# Designing a minibinder against an elongation factor 5A OB-fold protein

The target is a Streptomycetaceae protein, or possibly one domain of it, annotated as "eukaryotic elongation factor 5A hypusine, DNA-binding OB fold". The binding site combines strands, neighboring loops and the end of a helix.

Target sequence: MDDDFADDGTTVTSGTHPVRASELRKDGYVVLKGFPCKIVELATPGGQVKLVGIDILTGKKYEDTVSGTADMDVPEVTRTEYLLNGASEGYLSLMSETTGETTDTVALPTGKLGEVLTAELEGEKTLYVTVTRTMGREAVTSQRVAAAV

Starting minibinder sequence: RNISKKKGFIKNIRYYLEGIKALAGEDNPEYKFLKKKFEEAIADEGVEDEKLEALLKETNAAYRALEERVAAENQ

Backbone model:
């Protein structure tokens, strides 16, 4: 039983559920081109639904046009805040304050968020990050400095 | 670039120790015990990451238990 597929029987995040395309709304979620998106534009020309979404993990834009009667997948999304202990080889060392469990599988984000985290890790303040998980993918999407006690 | 986990563990343990002191006071026996344990750990030049991680978990658990107790007493 060394089949990695068995571990995908229950995704790390919640799965998806079907919604009729005609029921989708701006600011809701939908899978576009296989990516978990927030809907930023929606139009219904001639029995179709035109969608523009922003990937909630990466910020990349996706578009699709589907029949209004088509079923679309709406992703389940979770957000978890972790205590940040450090970074090594492009990955973060995180601890759940509620369970005490640690994980080293979350990547240091690219861009300004990663630069801020790297700079703050060299300082004396305690940091938290929020990890967004959806459709078996995960990313750090925000950070905060812990309040003084 | 790698940022040492030991430095992160140490600063996070300090954070929780200060929280315990703020809630229970400097003379609290649990605070004094954990503070001493921390000071001995960081004085050991050879301290392993696993020992610091375990102490972090211990101090976090103590802080959270105290926080819950204080919240319950204020109801």
């Amino acid at each position: 039983m060394d089949d990695d597929f068995a571990d995908d029987g229950t995704t790390v995040t919640s799965g998806t559920h079907p919604v009729r395309a005609s029921e989708l709304r701006k600011d809701g979620y939908v899978v576009l081109k296989g990516f978990p998106c927030k809907i930023v534009e929606l139009a219904t020309p001639g029995g179709q639904v035109k969608l523009v979404g922003i990937d909630i993990l990466t910020g990349k834009k996706y578009e699709d046009t589907v029949s209004g009667t088509a079923d679309m997948d709406v992703p389940e999304v979770t957000r978890t805040e972790y205590l940040l202990n450090g970074a090594s080889e492009g990955y973060l060392s995180l601890m759940s304050e509620t369970t005490g469990e640690t994980t080293d599988t979350v990547a240091l984000p690219t861009g300004k968020l990663g630069e801020v985290l790297t700079a703050e890790l060299e300082g004396e303040k305690t940091l938290y990050v929020t990890v967004t998980r959806t459709m078996g993918r995960e990313a750090v999407t925000s950070q905060r400095v812990a309040a003084a006690v | 670039r790698n940022i040492s986990k030991k430095k992160g563990f140490i600063k996070n343990i300090r954070y929780y120790l200060e929280g315990i002191k703020a809630l229970a006071g400097e003379d609290n026996p649990e605070y004094k015990f954990l503070k001493k344990k921390f000071e001995e750990a960081i004085a050991d030049e050879g301290v392993e990451d696993e020992k610091l991680e375990a102490l972090l978990k211990e101090t976090n658990a103590a802080y959270r238990a105290l926080e819950e107790r204080v919240a319950a007493e204020n109801q």

All structures and binding outcomes here are computed predictions, not assay results.

The binder's first helix runs past target Leu83, Asn85, Glu124 and Thr126, while its third helix meets target Met95 and Glu97. The binder has 75 residues, so every higher number belongs to the target. Each design is built on and compared with the incumbent, the best design so far.

1. Serine goes in place of Arg1, which has no steady target contact, and leucine in place of Lys5, which rests on target Ser93. Predicted affinity turns out higher, and this design becomes the incumbent. Ser1 stays free, while Leu5 settles against target Gly86 and Ser88. A nonpolar side chain may suit this strand better, though the swaps are not tested separately.

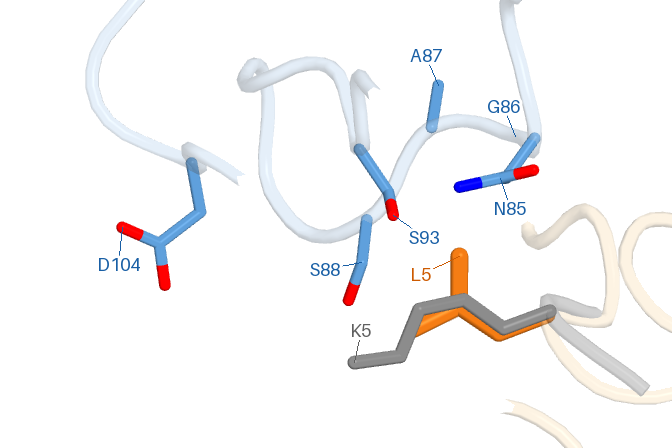
Leucine (orange) in place of binder Lys5 (gray), with target Gly86, Ser88 and Ser93 (blue). Only one of the repeated predictions is pictured each time, with dashes for its possible hydrogen bonds; only those that persist from model to model count as bonds in the text.

2. Methionine goes in place of Asn12, a first-helix residue that touches target Leu83 and hydrogen-bonds to Asn85, Thr126 and the Leu84 backbone. Once the swap is made, the modelled interaction is severely undermined. Met12 lies against Leu83 and Thr126 without those bonds, suggesting that nonpolar contact cannot replace the amide's pairing with the strand.

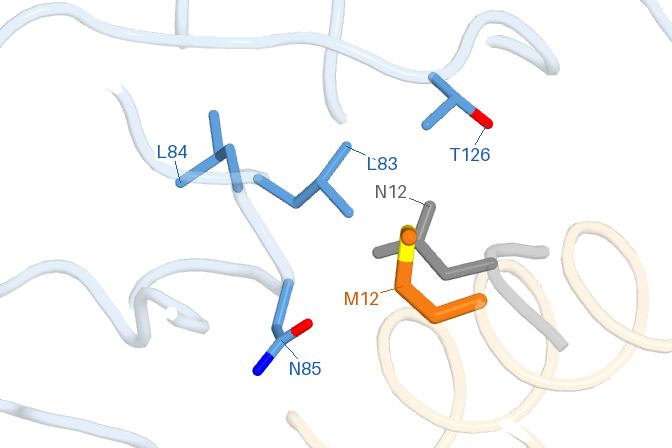
Methionine in place of Asn12, beside target Leu83, Leu84, Asn85 and Thr126.

3. This design puts arginine in place of the strand-bonding Asn12 and tyrosine in place of Glu18, which grazes target Val149. In short, the prediction is far worse. Tyr18 finds no steady partner. Arg12 forms a salt bridge with target Glu97 and bonds to Thr126 and Tyr128, but these apparently cannot make up for losing Leu84 and Asn85.

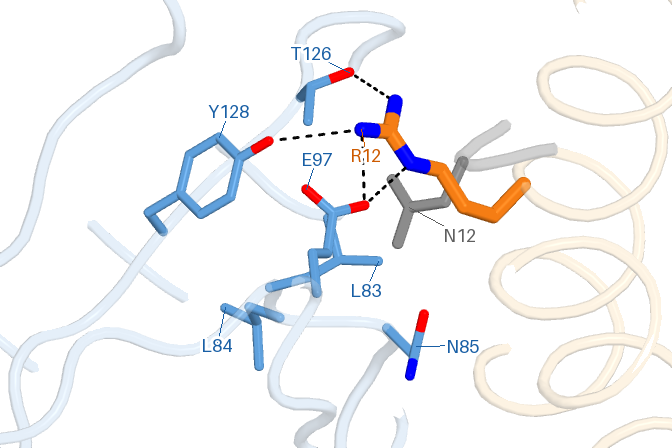
Arginine in place of Asn12, with target Leu84, Asn85, Glu97 and Tyr128.

4. Asparagine goes in place of Phe9, serine in place of Lys11 and arginine in place of Glu18, near target Val149. Phe9 covers target Asn85, and Lys11 bonds to the backbone of Leu121, Gly123 and Lys125. Computed affinity turns out much lower. Asn9 makes a backbone hydrogen bond with Asn85, Ser11 reaches only Glu124, and Arg18 skims Val149. Losing the lysine's reach and the aromatic ring may both matter.

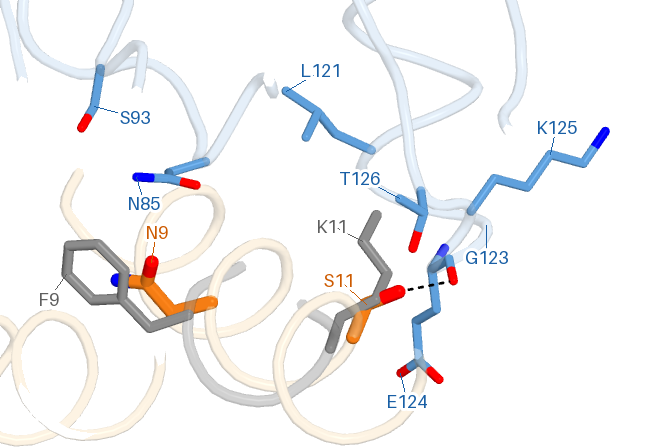
Serine in place of Lys11 and asparagine in place of Phe9, with target Asn85, Gly123, Glu124 and Lys125.

5. Aspartate goes in place of the peripheral Glu18, and methionine in place of third-helix Leu56, which touches target Leu83 and Met95. The predicted interaction is roughly preserved, and the incumbent stays. Asp18 still grazes Val149, and Met56 meets Asn85 and Met95. Both swaps keep the original chemical character, which probably explains the tolerance.

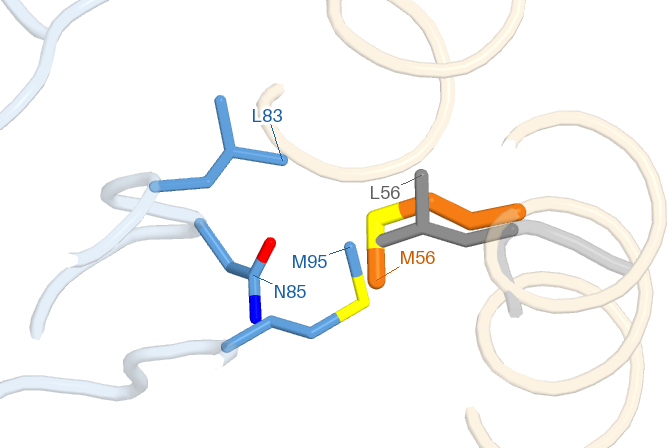
Methionine in place of Leu56, with target Leu83, Asn85 and Met95.

6. The swaps are tyrosine in place of Leu5 (on target Gly86 and Ser88), serine in place of Asn12 (bonded to the strand) and leucine in place of Glu18 (near Val149). The computed verdict is far worse. The binder cannot be placed reliably, so there are no contacts to interpret, although losing Asn12 is a plausible contributor.

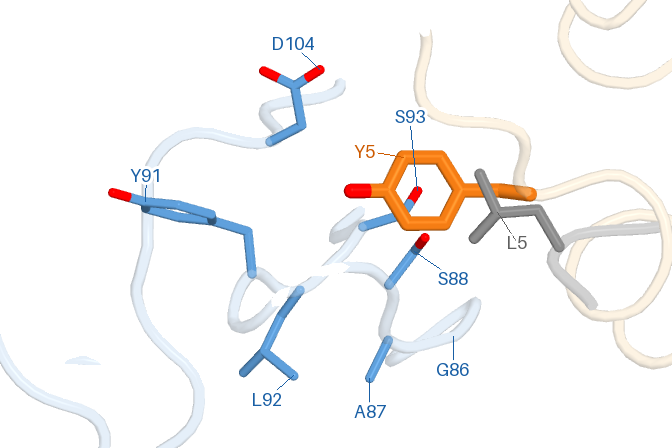
Tyrosine in place of Leu5, with target Gly86, Ser88 and Ser93.

7. Leucine goes in place of first-helix Tyr16, which leans on target Leu83 and hydrogen-bonds to Glu97. Predicted affinity comes out higher, making this the new incumbent. Leu16 only brushes Met95 and Glu97. Binder Lys7 and Asn60 gain bonds to the backbone of target Glu122 and Glu97 respectively, while others lapse, including that from Asn12 to Thr126. The smaller side chain may let the helices settle differently.

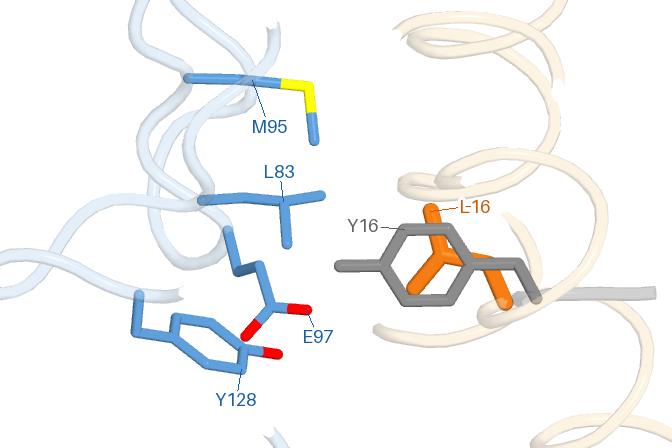
Leucine in place of Tyr16, with target Leu83, Met95 and Glu97.

8. Glutamine goes in place of Asn2 (on target Ser88), glutamate in place of Leu16 (near Met95 and Glu97) and phenylalanine in place of Leu56 (on Met95). With these swaps made, the modelled interaction is greatly weakened. Gln2 loses contact, Phe56 adds Leu83 and Asn85, and Glu16 sits close to Glu97. Repulsion between the two carboxylates is a likely factor, though it is not isolated.

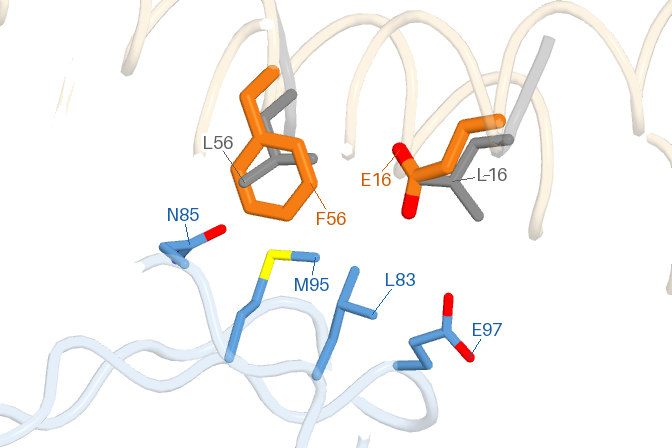
Phenylalanine in place of Leu56 and glutamate in place of Leu16, with target Leu83, Asn85, Met95 and Glu97.

9. Glutamine goes in place of Phe9, whose ring lies against target Asn85. In a word, the prediction is worse. Gln9 still touches Asn85, so the contact alone does not explain the drop. A broad, rigid ring may cover the strand better than a flexible polar chain.

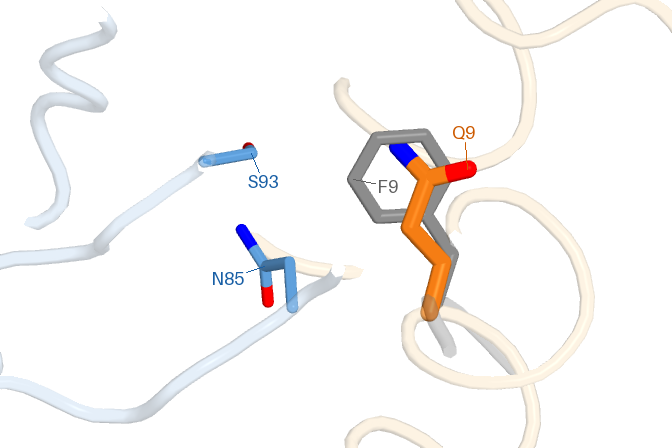
Glutamine in place of Phe9, with target Asn85 and Ser93.

10. Serine goes in place of Leu5, which touches target Gly86, and glutamine in place of first-helix Tyr15, which rests on Thr126 and Ala146. Expected affinity turns out lower. Ser5 merely grazes Asn85 and Ser88, as Gln15 does Thr126 and Val149. Both smaller, polar residues probably bury less surface.

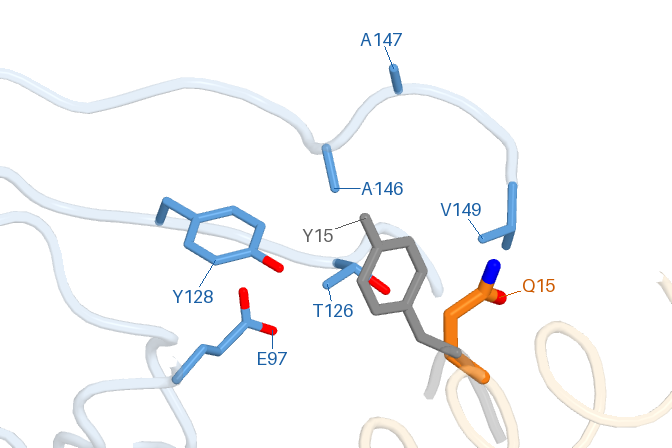
Glutamine in place of Tyr15, with target Thr126, Ala146 and Val149.

11. This design has lysine in place of Asn2 (on target Ser88), leucine in place of Tyr15 (on Thr126 and Ala146) and isoleucine in place of Leu55 (off the interface). Once they are made, the predicted interaction is undermined. Lys2 hardly reaches Ser88, and Ile55 remains unengaged. Leu15 brushes many neighbors without seating firmly, perhaps because it lacks the ring's reach.

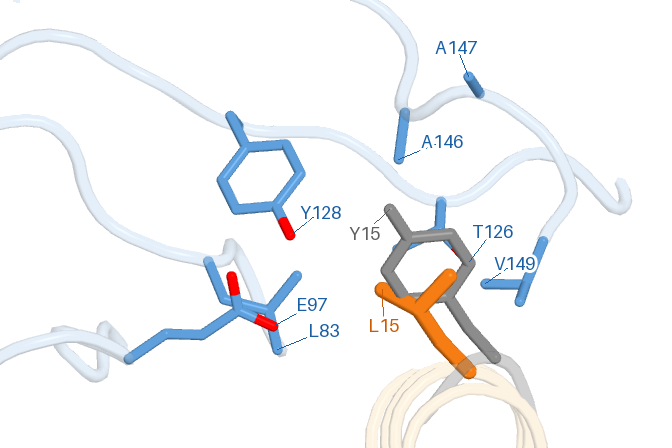
Leucine in place of Tyr15, with target Thr126, Tyr128, Ala146 and Val149.

12. On the third helix, alanine goes in place of Leu56 and aspartate in place of Asn60. Both original residues touch target Met95, and Asn60 also bonds to the Glu97 backbone. Summed up, the computed result is much worse. Ala56 scarcely reaches Met95, while Asp60 keeps that contact but trades the hydrogen bond for a negative charge beside Glu97. Either change could be costly.

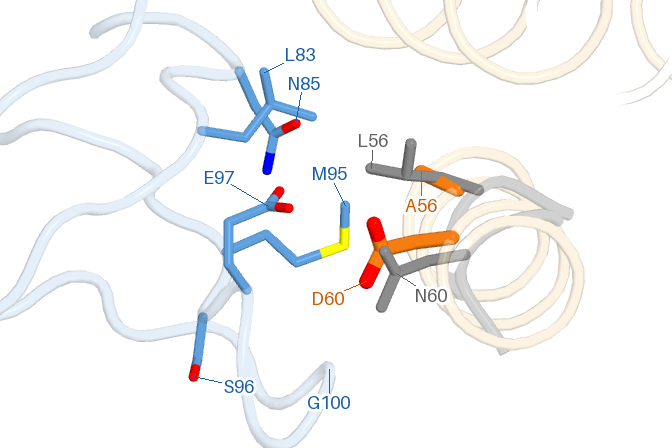
Aspartate in place of Asn60 and alanine in place of Leu56, with target Met95 and Glu97.

13. Lysine in place of Asn2 (on target Ser88) and leucine in place of Tyr15 (on Thr126 and Ala146) now accompany phenylalanine in place of Asn60 (on Met95 and Glu97). Modelled affinity turns out lower. Lys2 grazes Glu122, Leu15 meets Thr126 and Val149, and Phe60 adds Gly100 but loses the backbone bond. The new nonpolar contacts seem not to repay what is removed.

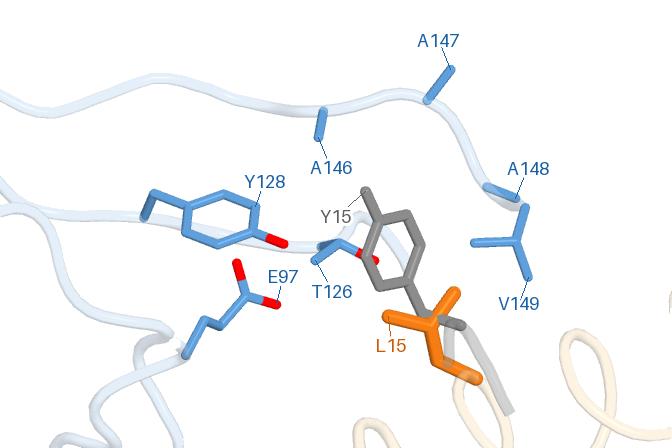
Leucine in place of Tyr15, with target Thr126, Tyr128 and Ala146 through Val149.

14. Leucine goes in place of both Ile3, which has no steady contact, and Gly8, which skims target Asn85, with methionine in place of Glu18, near Val149. The predicted interaction is badly undermined, and no trustworthy bound arrangement emerges. A side chain at position 8 might crowd the strand, but that is conjecture.

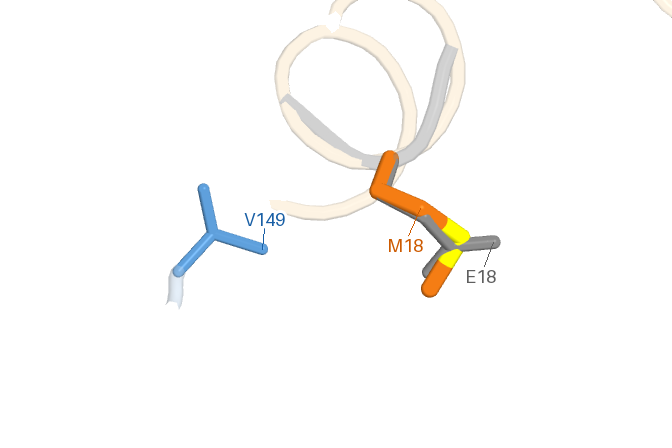
Methionine in place of Glu18 near target Val149, with the variant laid onto the incumbent's pose.

15. Proline goes in place of loop residue Glu45 and glutamate in place of third-helix Ala65, neither of which steadily touches the target. In a word, the prediction is neutral, and the incumbent stays. The new residues are likewise unengaged, which probably explains the small effect.

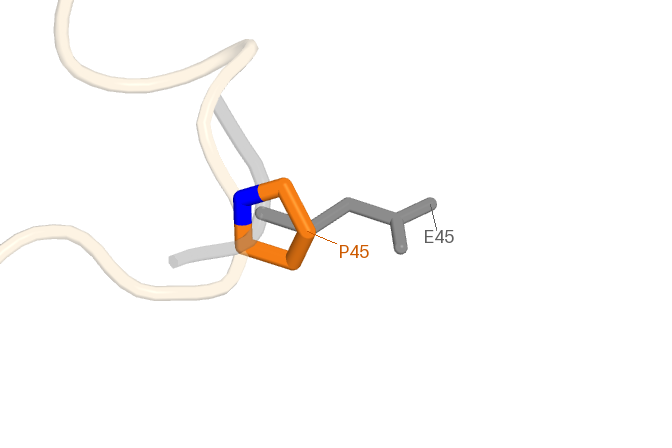
Proline in place of Glu45, with no target residue close enough to draw.

16. Tyrosine goes in place of Asn60, which touches target Met95 and Glu97 and bonds to the latter's backbone. Computed affinity turns out far lower. Tyr60 keeps all these contacts and adds Gly100, so they do not explain the result. The position may simply accommodate a bulky ring poorly.

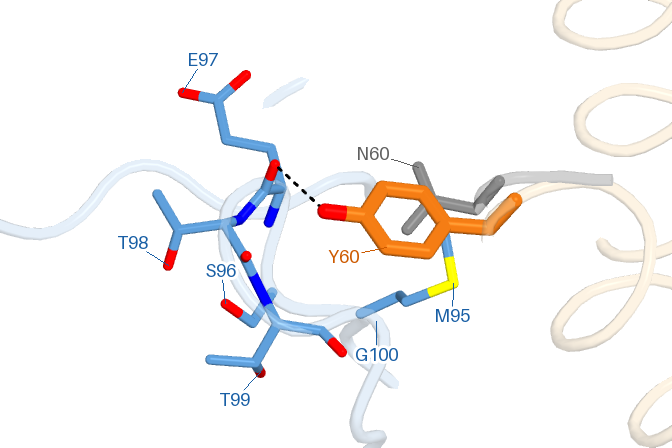
Tyrosine in place of Asn60, with target Met95, Glu97 and Gly100.

17. Leucine goes in place of both Gly19 and Phe38, and lysine in place of Glu67. Only Gly19, on the first helix, even grazes the target, at Val149. With these swaps made, the modelled interaction is strengthened, and the design becomes the incumbent. Leu19 nestles against Val149, while Leu38 and Lys67 make no steady contact. The hydrophobic pairing is a plausible cause, but the other swaps could act indirectly.

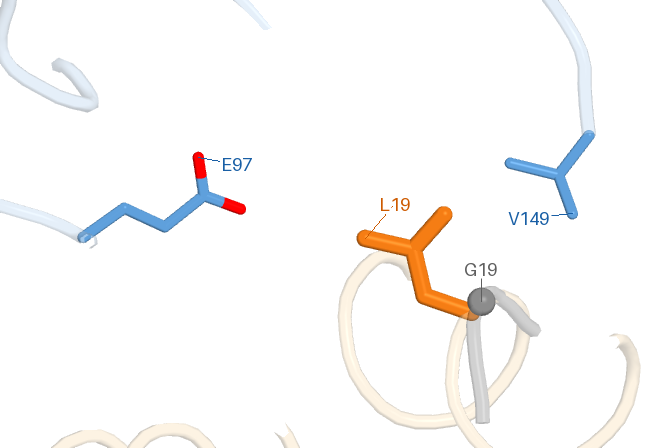
Leucine in place of Gly19, with target Glu97 and Val149.

18. Lysine goes in place of Leu5 (on target Gly86 and Ser88), leucine in place of Tyr15 (now on Thr126, Ala146 and Val149, and bonded to Tyr128) and phenylalanine in place of Asn60 (on Met95 and Glu97). Put briefly, the prediction is far worse. Lys5 returns to Ser93, Leu15 makes only glancing contacts, and Phe60 extends to Thr99 and Gly100 without bonding to Glu97. Looser packing and lost hydrogen bonds probably add up.

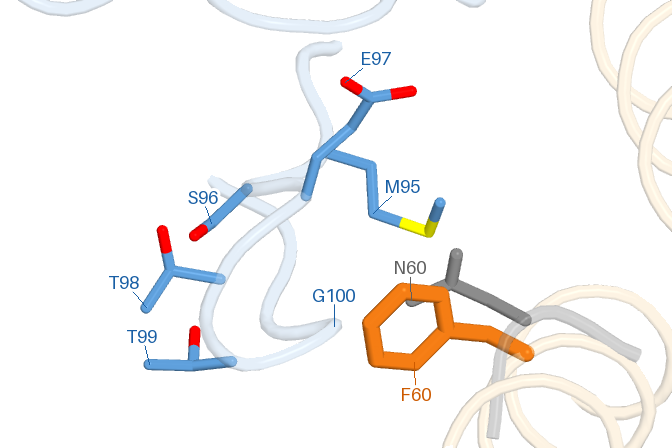
Phenylalanine in place of Asn60, with target Met95, Glu97, Thr99 and Gly100.

The best overall is design 17, predicted to bind far better than the start and with a confidently modelled interface. It carries serine in place of Arg1, lysine in place of Glu67, and leucine in place of Lys5, Tyr16, Gly19 and Phe38.

Final sequence: SNISLKKGFIKNIRYLLELIKALAGEDNPEYKFLKKKLEEAIADEGVEDEKLEALLKETNAAYRALKERVAAENQ

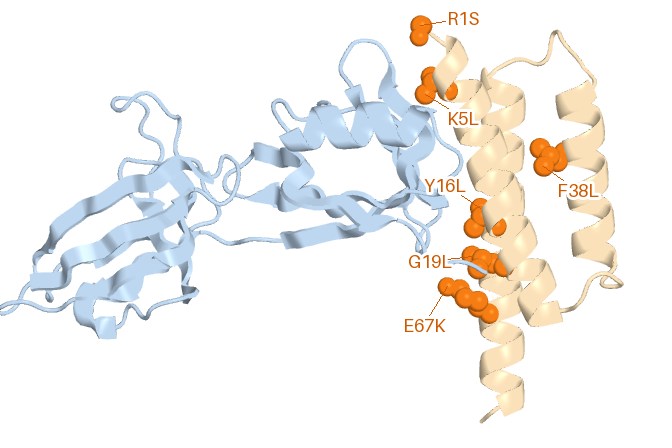
The final complex, with the target pale blue, the binder pale orange and side chains that differ from the start as orange spheres.

On the binder's first helix, the predictions favor Asn12, whose amide bonds to target Leu84 and Asn85, and an aromatic Phe9 over Asn85. They also prefer leucine to tyrosine at position 16. With less certainty, because the swaps come in groups, they favor a long Lys11 reaching the backbone of target Gly123 and Lys125, a Tyr15 ring against Thr126 and Tyr128, and leucines at 5 and 19 facing Gly86 and Val149.

On the third helix, they favor a medium-sized hydrophobic residue at 56 against target Met95, and a compact, neutral Asn60 bonding to the Glu97 backbone. They argue against replacing Asn12, putting aromatic rings at 60 or shrinking the side chains at 11, 15 and 56, and against negative charge at 16 or 60, beside target Glu97.